The starting design is a 123-residue nanobody set against a bacterial ferredoxin.

Target sequence: MDNDPFQSLVKKLKIKPGVKHIFLCADQRRAKCCSYEDGMKSWDYLKNRTAELVREEKINVLRTKANCLRFCFKGPIIVIYPDAVWYHSCTPVVIEKILERHIKQGKVVKEYEINLRFLGKK

Starting nanobody: QVQLQESGGGLVQPGGSLRLSCAASGDTSRVKYVGWYRQAPGHQRELVAVKFTGGSADYTESVKGRFTISRDNARKMVYLQMNSLKPEDTAVYYCNAMSYYYGGGGSETYRYWGQGTQVTVSS

This is the structural model for those sequences.
């Protein structure tokens, strides 16, 4: 058992196949999908709530602030991997729904899901 | 720590109004968010409204335009003004506060809850 820094970080972050990772667009200087202020409010809410979920409820979930997810419309935008589900209008209330339903129960929050089909029946 | 006590619930007819109050005590200087959740029988507790200290509020879609969250820091009070009430608003309403603390090991976030107040909307 050596002190491999990679193994230490993997243990600290509890990284394993299937762990859900939430990416939120925020902290961009140009207001594309939402204002800087709105994006940072949503990021702050997400960061604090996921930290509490991990600490108090032992729910393993990762989060990352992405300056831009290249989906610059009806933000803040969230994508969750490995599920590959995209959400629009991710205000703090919407983030709470995503955490409670999608993260805790595996149920996509359909009312804010971005439909990835753009051409007819796809 | 923060302690919360709700009041102002009751029975009201559809279309009526109620104002819920939440008295906060303890160390409220680090409260970052205040909010209201509600829970109807057989349903999960849901966030209805949240307000950042010094910032705007956010509401679940079903109450936008009807409910208003506000905070009086001097009196350590949080309010939820509920107008145009509908039967589907019937629930126990919980006041909620989230505090943010910096410790030697890093930042920590704690949520505090009241005991709830019943709101019943029926004719």
């Amino acid at each position: 058992m050596d002190n491999d820094p990679f193994q230490s970080l993997v243990k600290k972050l509890k990284i394993k196949p299937g762990v859900k990772h939430i990416f939120l667009c925020a902290d961009q200087r140009r207001a594309k999908c939402c204002s800087y202020e709105d994006g940072m409010k949503s990021w702050d809410y997400l960061k604090n709530r996921t930290a509490e979920l991990v600490r108090e409820e032992k729910i393993n979930v990762l989060r990352t602030k992405a300056n831009c997810l290249r989906f610059c419309f009806k933000g803040p935008i969230i994508v969750i991997y490995p599920d590959a589900v995209w959400y629009h209008s991710c205000t703090p209330v919407v983030i709470e729904k995503i955490l409670e339903r999608h993260i805790k129960q595996g149920k996509v929050v359909k009312e804010y899901e971005i439909n990835l089909r753009f051409l007819g029946k796809k | 720590q923060v302690q919360l006590q709700e009041s102002g619930g009751g029975l009201v007819q559809p279309g009526g109004s109620l104002r819920l109050s939440c008295a906060a005590s303890g160390d409220t200087s680090r409260v970052k968010y205040v909010g209201w959740y509600r829970q109807a029988p057989g349903h999960q507790r849901e966030l209805v409204a949240v307000k950042f200290t010094g910032g705007s509020a956010d509401y679940t879609e079903s109450v936008k335009g009807r409910f208003t969250i506000s905070r009086d820091n001097a009196r350590k009070m949080v309010y939820l003004q509920m107008n145009s009430l509908k039967p589907e608003d019937t629930a126990v309403y919980y006041c909620n506060a989230m505090s943010y603390y910096y410790g030697g090991g890093g930042s920590e976030t704690y949520r505090y809850w009241g005991q709830g107040t019943q709101v019943t909307v029926s004719s």

Numbering runs sequentially along each chain rather than following an antibody scheme. Every structure and outcome here is computed, so statements about binding are predictions with no affinity measurement behind them.

The nanobody sits on a largely helical surface. CDR1 faces target Asp44, Tyr45 and Asn48, while CDR2 bridges target Lys41 and the patch formed by Thr91, Pro92 and Val93. CDR3 lies along target Tyr45, Asn48, Arg49, Glu52 and Arg55, and the framework reaches target Val93, Glu96, Lys97 and Gln105. Each variant is made from, and compared with, the best design so far, which we call the baseline.

## Variant 1: positions 56, 59 and 110

The nanobody substitutions are serine 56 to glutamate, tyrosine 59 to phenylalanine and tyrosine 110 to phenylalanine. Ser56 hydrogen-bonds to target Lys41, Tyr59 grazes target Val93, and Tyr110 brushes target Arg55 and Glu56.

The combination is computed to be strongly unfavorable, and no reliable pose emerges. Glutamate might seem a natural partner for lysine, but its extra length may not suit a site that serine already reaches.

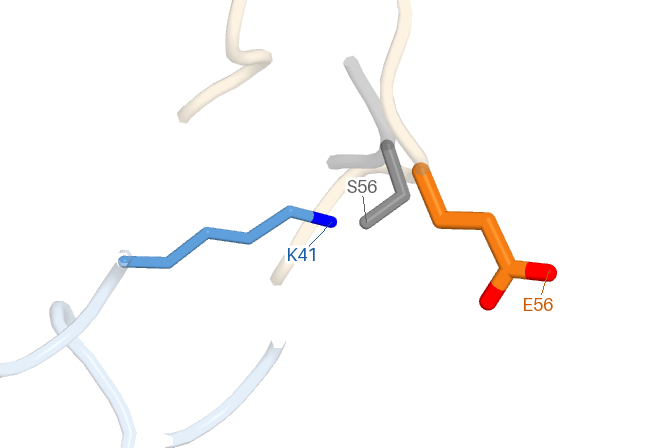
Serine 56 to glutamate beside target Lys41, with the old side chain in gray, the new one in orange and target residues in blue. The close-ups each come from a single predicted structure, whose polar contacts are dashed; the description keeps to bonds found in a majority of the models.

## Variant 2: positions 56 and 100

Serine 56 to glutamate is now paired with tyrosine 100 to phenylalanine. In the baseline, Ser56 bonds to target Lys41 and Tyr100, in CDR3, rests against target Asn48.

This pair is computed to be unfavorable, and its placement is uncertain. Glu56 is common to both variants so far, which makes it a suspect, though the lost hydroxyl at 100 could also matter.

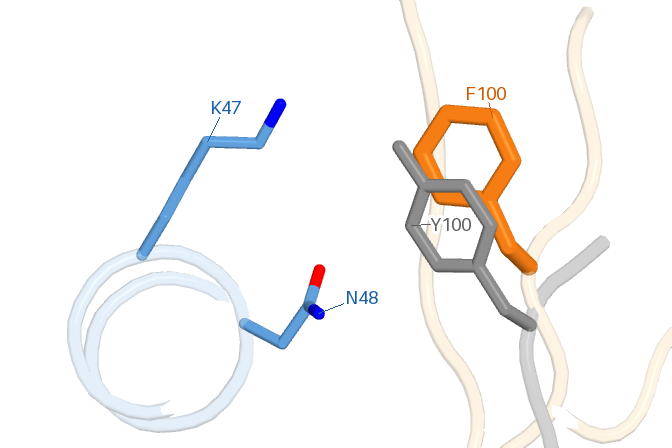
Tyrosine 100 to phenylalanine near target Lys47 and Asn48.

## Variant 3: positions 33, 110 and 111

Here we have tyrosine 33 to phenylalanine, tyrosine 110 to serine and arginine 111 to phenylalanine. Tyr33 lies against target Tyr45 and hydrogen-bonds to target Asp44, Asn48 and the backbone at 44 and 45. Tyr110 is peripheral. Arg111 forms a salt bridge with target Glu52 and packs against both it and the like-charged Arg49.

The result is computed to be highly unfavorable, with no dependable docking. Phenylalanine cannot replace the salt bridge, which is one plausible cost among three simultaneous changes.

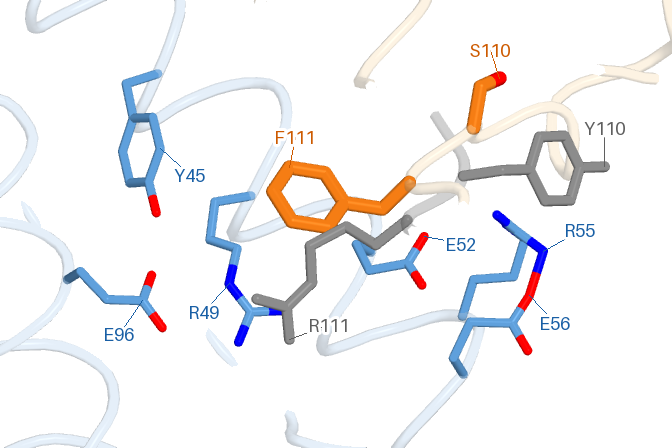
Arginine 111 to phenylalanine and tyrosine 110 to serine, with target Arg49, Glu52, Arg55 and Glu56.

## Variant 4: positions 50, 110 and 111

This variant combines valine 50 to asparagine, tyrosine 110 to isoleucine and arginine 111 to glycine. Val50, in CDR2, only skims target Pro92 and Val93. Tyr110 lightly touches the target, while Arg111 pairs with target Glu52.

It is computed to be unfavorable by a wide margin and cannot be placed with confidence. Glycine removes both charge and packing at 111, and asparagine puts a polar group beside a nonpolar patch; either could contribute.

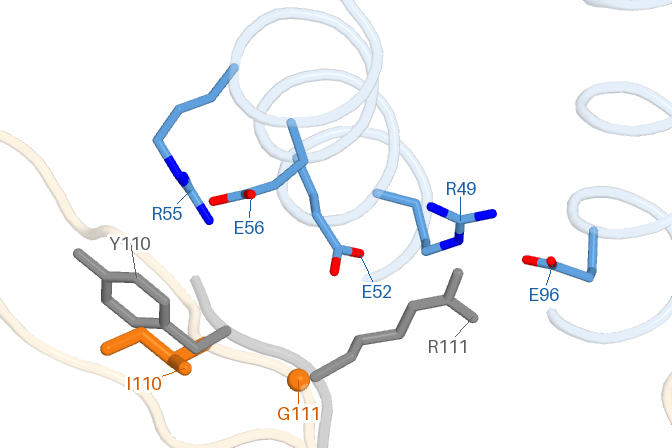
Arginine 111 to glycine and tyrosine 110 to isoleucine, laid onto the baseline pose near target Arg49, Glu52 and Arg55.

## Variant 5: positions 32, 33 and 110

Lysine 32 to tyrosine and tyrosine 33 to valine alter CDR1, alongside tyrosine 110 to tryptophan in CDR3. Lys32 makes a salt bridge with target Asp44, Tyr33 covers target Tyr45 amid its hydrogen bonds, and Tyr110 sits at the rim.

Together they are computed to be very unfavorable. There is no trustworthy pose to inspect, but CDR1 gives up both a complementary charge and the ring at 33, which may weaken its hold on the helix.

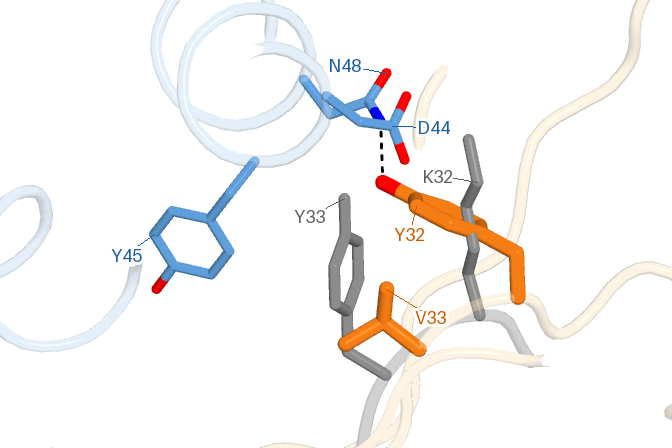
Tyrosine 33 to valine and lysine 32 to tyrosine, facing target Asp44, Tyr45 and Asn48.

## Variant 6: positions 52, 100 and 111

The substitutions are phenylalanine 52 to tyrosine, tyrosine 100 to asparagine and arginine 111 to lysine. Phe52 packs against target Lys41 and Pro92, Tyr100 against target Asn48, and Arg111 against target Arg49 and Glu52.

Again the change is computed to be strongly unfavorable, leaving the binding mode unresolved. Keeping a positive charge at 111 is not enough in this company. Lysine may be a poor substitute for the broad guanidinium group, or the fault may lie at 52 or 100.

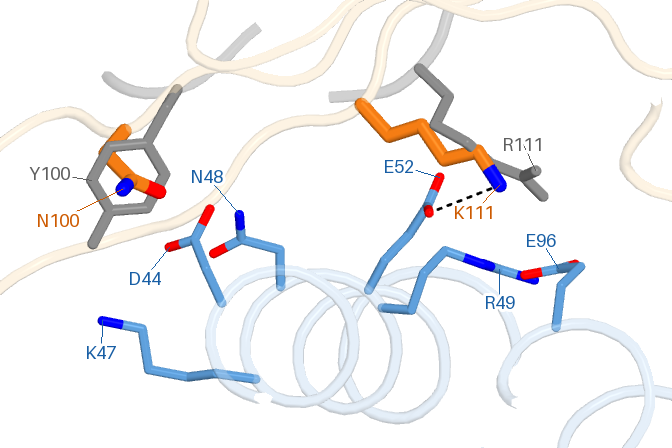
Arginine 111 to lysine and tyrosine 100 to asparagine, with target Asn48, Arg49 and Glu52.

## Variant 7: positions 33, 52 and 100

Three aromatic residues change: tyrosine 33 to glutamine, phenylalanine 52 to glutamate and tyrosine 100 to phenylalanine. In the baseline they rest on target Tyr45, target Lys41 and Pro92, and target Asn48, respectively.

This set is computed to be markedly unfavorable and yields no convincing pose. Two rings become flexible polar side chains, so lost nonpolar packing is a reasonable guess.

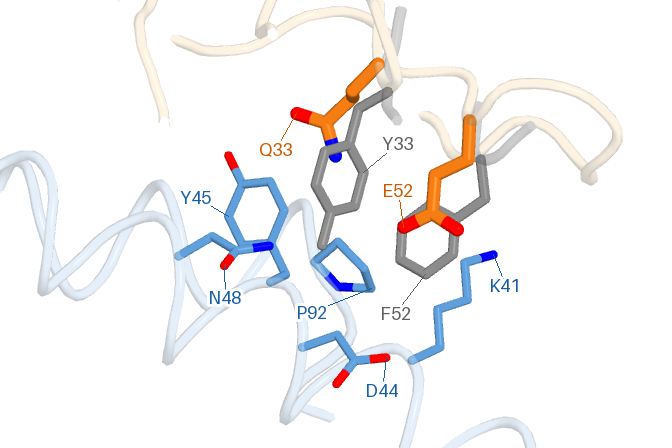
Tyrosine 33 to glutamine and phenylalanine 52 to glutamate, near target Lys41, Asp44, Tyr45 and Pro92.

## Variant 8: positions 52, 58 and 111

Next come phenylalanine 52 to glycine, aspartate 58 to leucine and arginine 111 to histidine. Asp58 fits against target Thr91, Pro92 and Val93, hydrogen-bonding to the threonine and the valine backbone. Phe52 contacts target Lys41 and Pro92, and Arg111 bridges to target Glu52.

The variant is computed to be heavily unfavorable, with no settled orientation. Leucine cannot accept those hydrogen bonds, glycine offers no side chain, and histidine is short and mostly neutral, so several anchors may go at once.

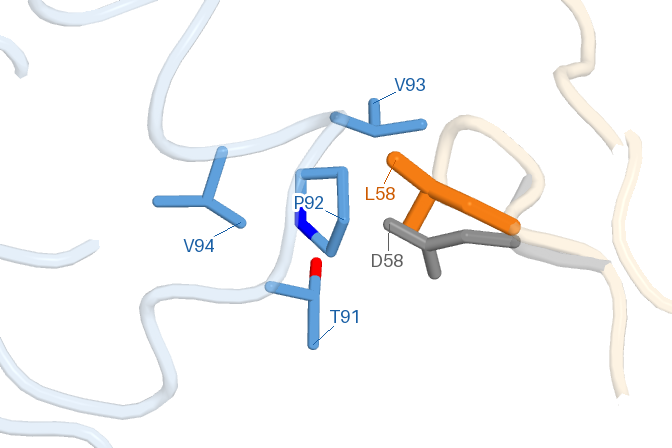
Aspartate 58 to leucine, laid onto the baseline pose beside target Thr91, Pro92, Val93 and Val94.

## Variant 9: positions 98, 100 and 111

All three substitutions fall in CDR3: methionine 98 to valine, tyrosine 100 to phenylalanine and arginine 111 to tyrosine. Met98 leans on target Tyr45, Tyr100 on target Asn48, and Arg111 on target Arg49 and Glu52.

The outcome is computed to be very unfavorable, and the docking is unreliable. Valine may fall short of the surface that methionine reaches, and the salt bridge from 111 is once more unavailable.

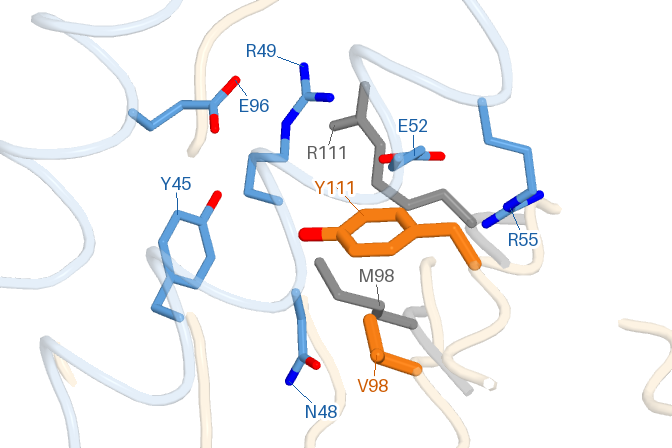
Arginine 111 to tyrosine and methionine 98 to valine, with target Tyr45, Arg49 and Glu52.

## Variant 10: positions 32, 100 and 111

Lysine 32 to leucine, tyrosine 100 to arginine and arginine 111 to histidine redistribute the charges. Lys32 and Arg111 pair with target Asp44 and Glu52, while Tyr100 contacts target Asn48.

The trio is computed to be strongly unfavorable, without a credible pose. A new arginine elsewhere apparently does not compensate for the two removed cations, suggesting that placement of charge matters.

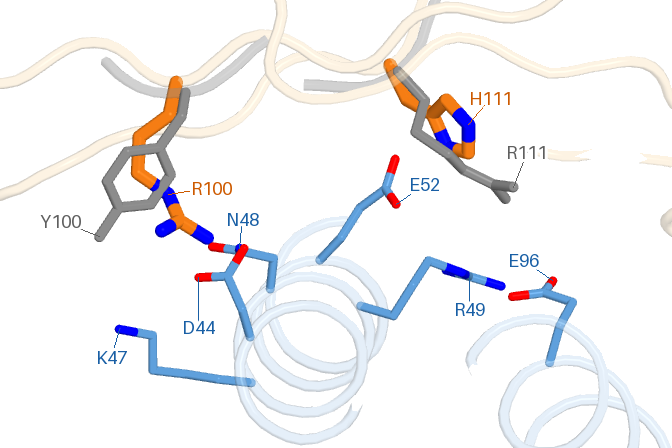
Arginine 111 to histidine and tyrosine 100 to arginine, laid onto the baseline pose near target Asp44, Asn48 and Glu52.

## Variant 11: position 33

Tyrosine 33 to phenylalanine is made alone. Tyr33 packs on target Tyr45 and hydrogen-bonds to target Asp44, Asn48 and the helix backbone.

This substitution is computed to be favorable and becomes the baseline. Phe33 lies against target Asp44 and Tyr45 without the hydrogen bonds, and nanobody Met98 gains contact with target Asn48. The ring seems to be what counts; the hydroxyl's bonds may not repay the cost of burying it. The result of variant 3 therefore probably reflects its changes at 110 or 111.

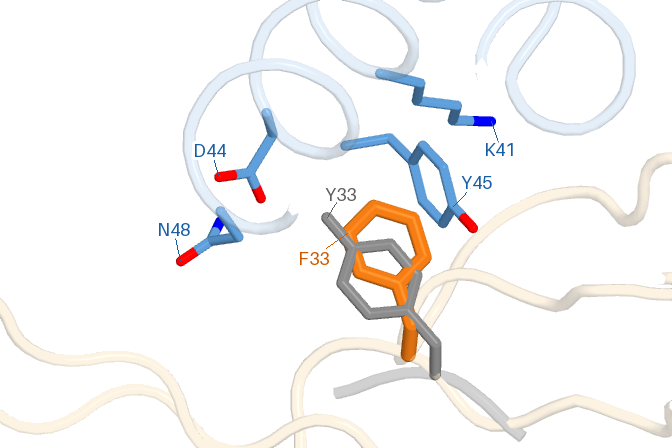
Tyrosine 33 to phenylalanine among target Lys41, Asp44, Tyr45 and Asn48.

## Variant 12: positions 52 and 55

In CDR2 we have phenylalanine 52 to leucine and glycine 55 to alanine. Phe52 now packs on target Lys41, whereas Gly55 makes no steady contact.

The pair is computed to be favorable, and both are carried forward. Leu52 keeps the contact with target Lys41, Ala55 adds one, and the backbone of nanobody Ser56 gains a hydrogen bond to the same lysine. The loop may fit more closely around the lysine's aliphatic stem, although neither substitution can be credited separately.

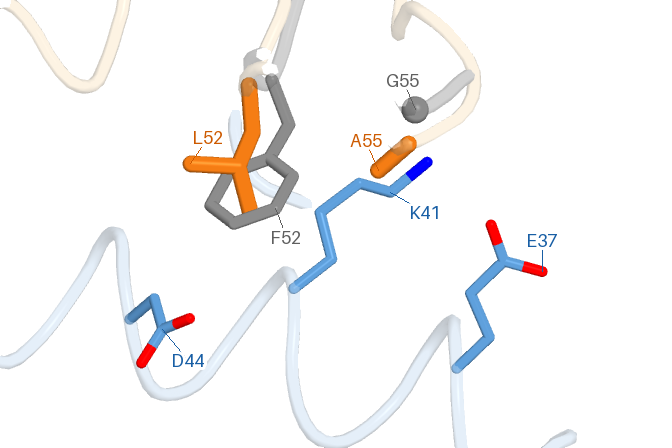
Phenylalanine 52 to leucine and glycine 55 to alanine, with target Glu37, Lys41 and Asp44.

## Variant 13: position 56

Serine 56 to threonine adds a methyl group to a residue that hydrogen-bonds to target Lys41 through both backbone and side chain.

The effect is computed to be essentially neutral, so the baseline keeps serine. Thr56 makes the same bonds, and its methyl apparently adds nothing useful.

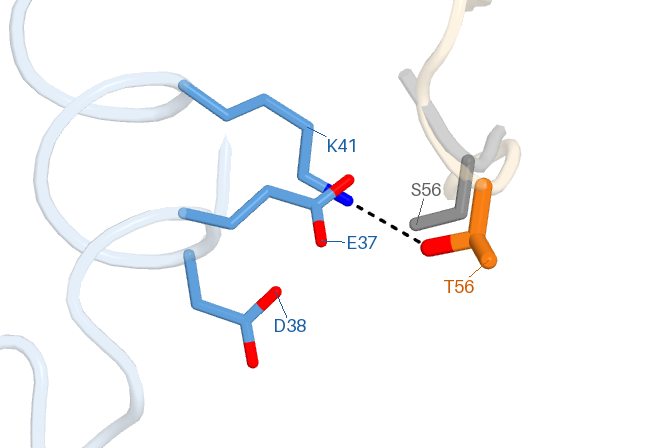
Serine 56 to threonine near target Glu37, Asp38 and Lys41.

## Variant 14: positions 108, 109 and 110

Consecutive CDR3 residues change: glutamate 108 to isoleucine, threonine 109 to asparagine and tyrosine 110 to isoleucine. Glu108 has no steady partner. Thr109 packs on target Asn48 and Glu52, hydrogen-bonding to Asn48 and, through its backbone, to target Arg55. Tyr110 now rests on that arginine.

These are computed to be favorable together, giving a new baseline. Ile108 takes over the packing on target Arg55, while Ile110 only brushes target Glu56. Asn109 retains the Asn48 and Glu52 contacts but not the backbone bond. Elsewhere, nanobody Glu46 gains a salt bridge with target Lys97, Leu52 reaches target Asp44 and Tyr45, and Met98 leaves Tyr45. The gain may thus reflect a shift across the interface as much as any one side chain.

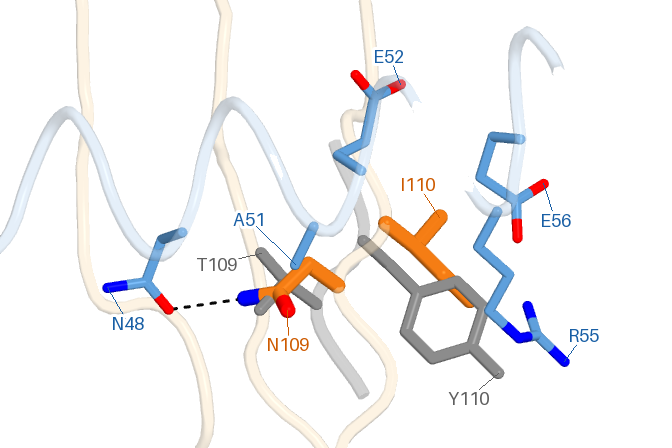
Threonine 109 to asparagine and tyrosine 110 to isoleucine, along target Asn48, Glu52, Arg55 and Glu56.

## Variant 15: position 111

Arginine 111 to tryptophan is the only substitution. Arg111 packs on target Arg49 and Glu52, and in this baseline forms salt bridges with target Glu52, Glu57 and Glu96.

It is computed to be strongly unfavorable and is not kept. Trp111 packs against target Asn48, Arg49 and Glu52, but the salt bridges vanish. Nanobody Asp58 loses target Thr91 and pairs with target Lys41, while Leu52 leaves target Asp44. New hydrogen bonds from nanobody Tyr37 to target Tyr45 and from the Asn109 backbone to target Arg55 do not compensate. The acidic cluster seems to want arginine despite the nearby positive charge, consistent with every earlier variant that replaced it.

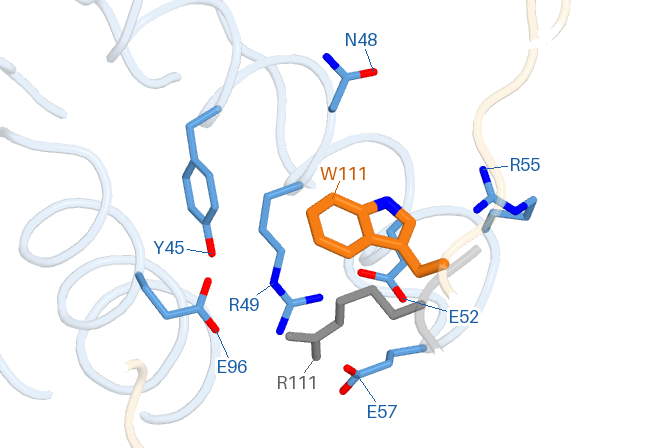
Arginine 111 to tryptophan among target Arg49, Glu52, Glu57 and Glu96.

## Variant 16: position 56

Serine 56 to threonine returns, now with the revised CDR3. Ser56 still bonds to target Lys41 through backbone and side chain.

Little difference is computed, and serine stays. Thr56 preserves those bonds, while nanobody Lys32 gains contact with target Asn48 and Glu46 loses its bridge to target Lys97. Either small hydroxyl residue appears adequate.

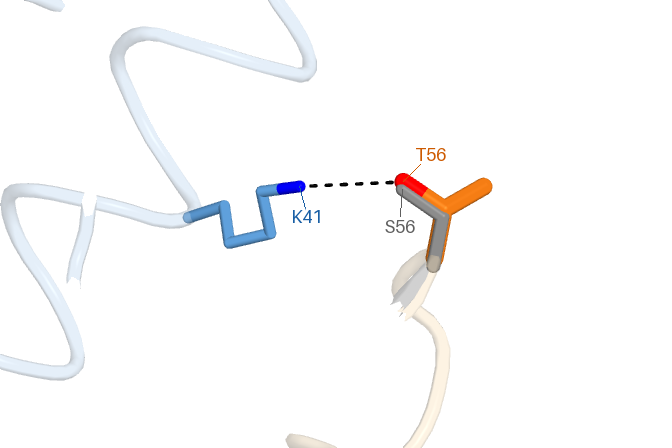
Serine 56 to threonine beside target Lys41.

## What this target wants

The best design is variant 14, carrying Phe33, Leu52, Ala55, Ile108, Asn109 and Ile110. It is computed to be far more favorable than the start, with a moderately confident interface.

Final nanobody: QVQLQESGGGLVQPGGSLRLSCAASGDTSRVKFVGWYRQAPGHQRELVAVKLTGASADYTESVKGRFTISRDNARKMVYLQMNSLKPEDTAVYYCNAMSYYYGGGGSINIRYWGQGTQVTVSS

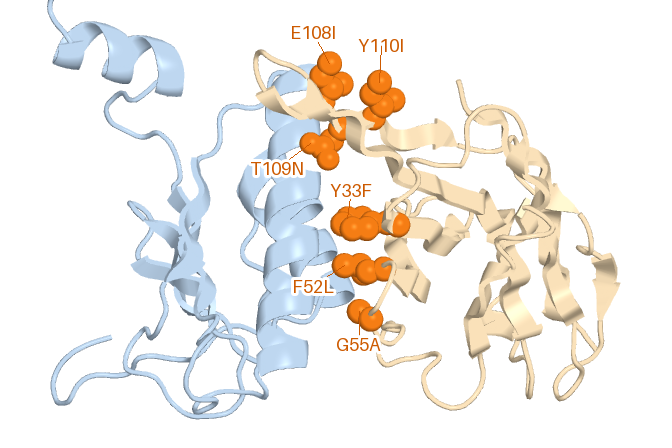
The whole final complex, with the target in pale blue, the nanobody in pale orange and the substituted side chains as orange spheres.

The predictions favor arginine at nanobody position 111, facing target Glu52, Glu57 and Glu96, and phenylalanine over tyrosine at 33, against target Tyr45 and Asn48. Single substitutions support both preferences. Around target Lys41 they favor leucine at 52 with alanine at 55, and serine or threonine at 56. In CDR3, Ile108 on target Arg55 and Asn109 on target Asn48 are favored as a group with Ile110.

The best model also keeps nanobody Lys32 on target Asp44, Asp58 on target Thr91 and Val93, and Met98 along target Asn48, Arg49 and Glu52, though none is tested alone. Its framework contributes Tyr37 and Leu47 at target Glu96, Glu46 and Thr60 at target Lys97, and Gln44 at target Gln105.

The predictions argue most clearly against replacing Arg111. More tentatively, since the evidence comes from combined substitutions, they disfavor glutamate at 56, losing the ring at 33, polar residues or glycine at 52, and changes at 32, 58 or 100.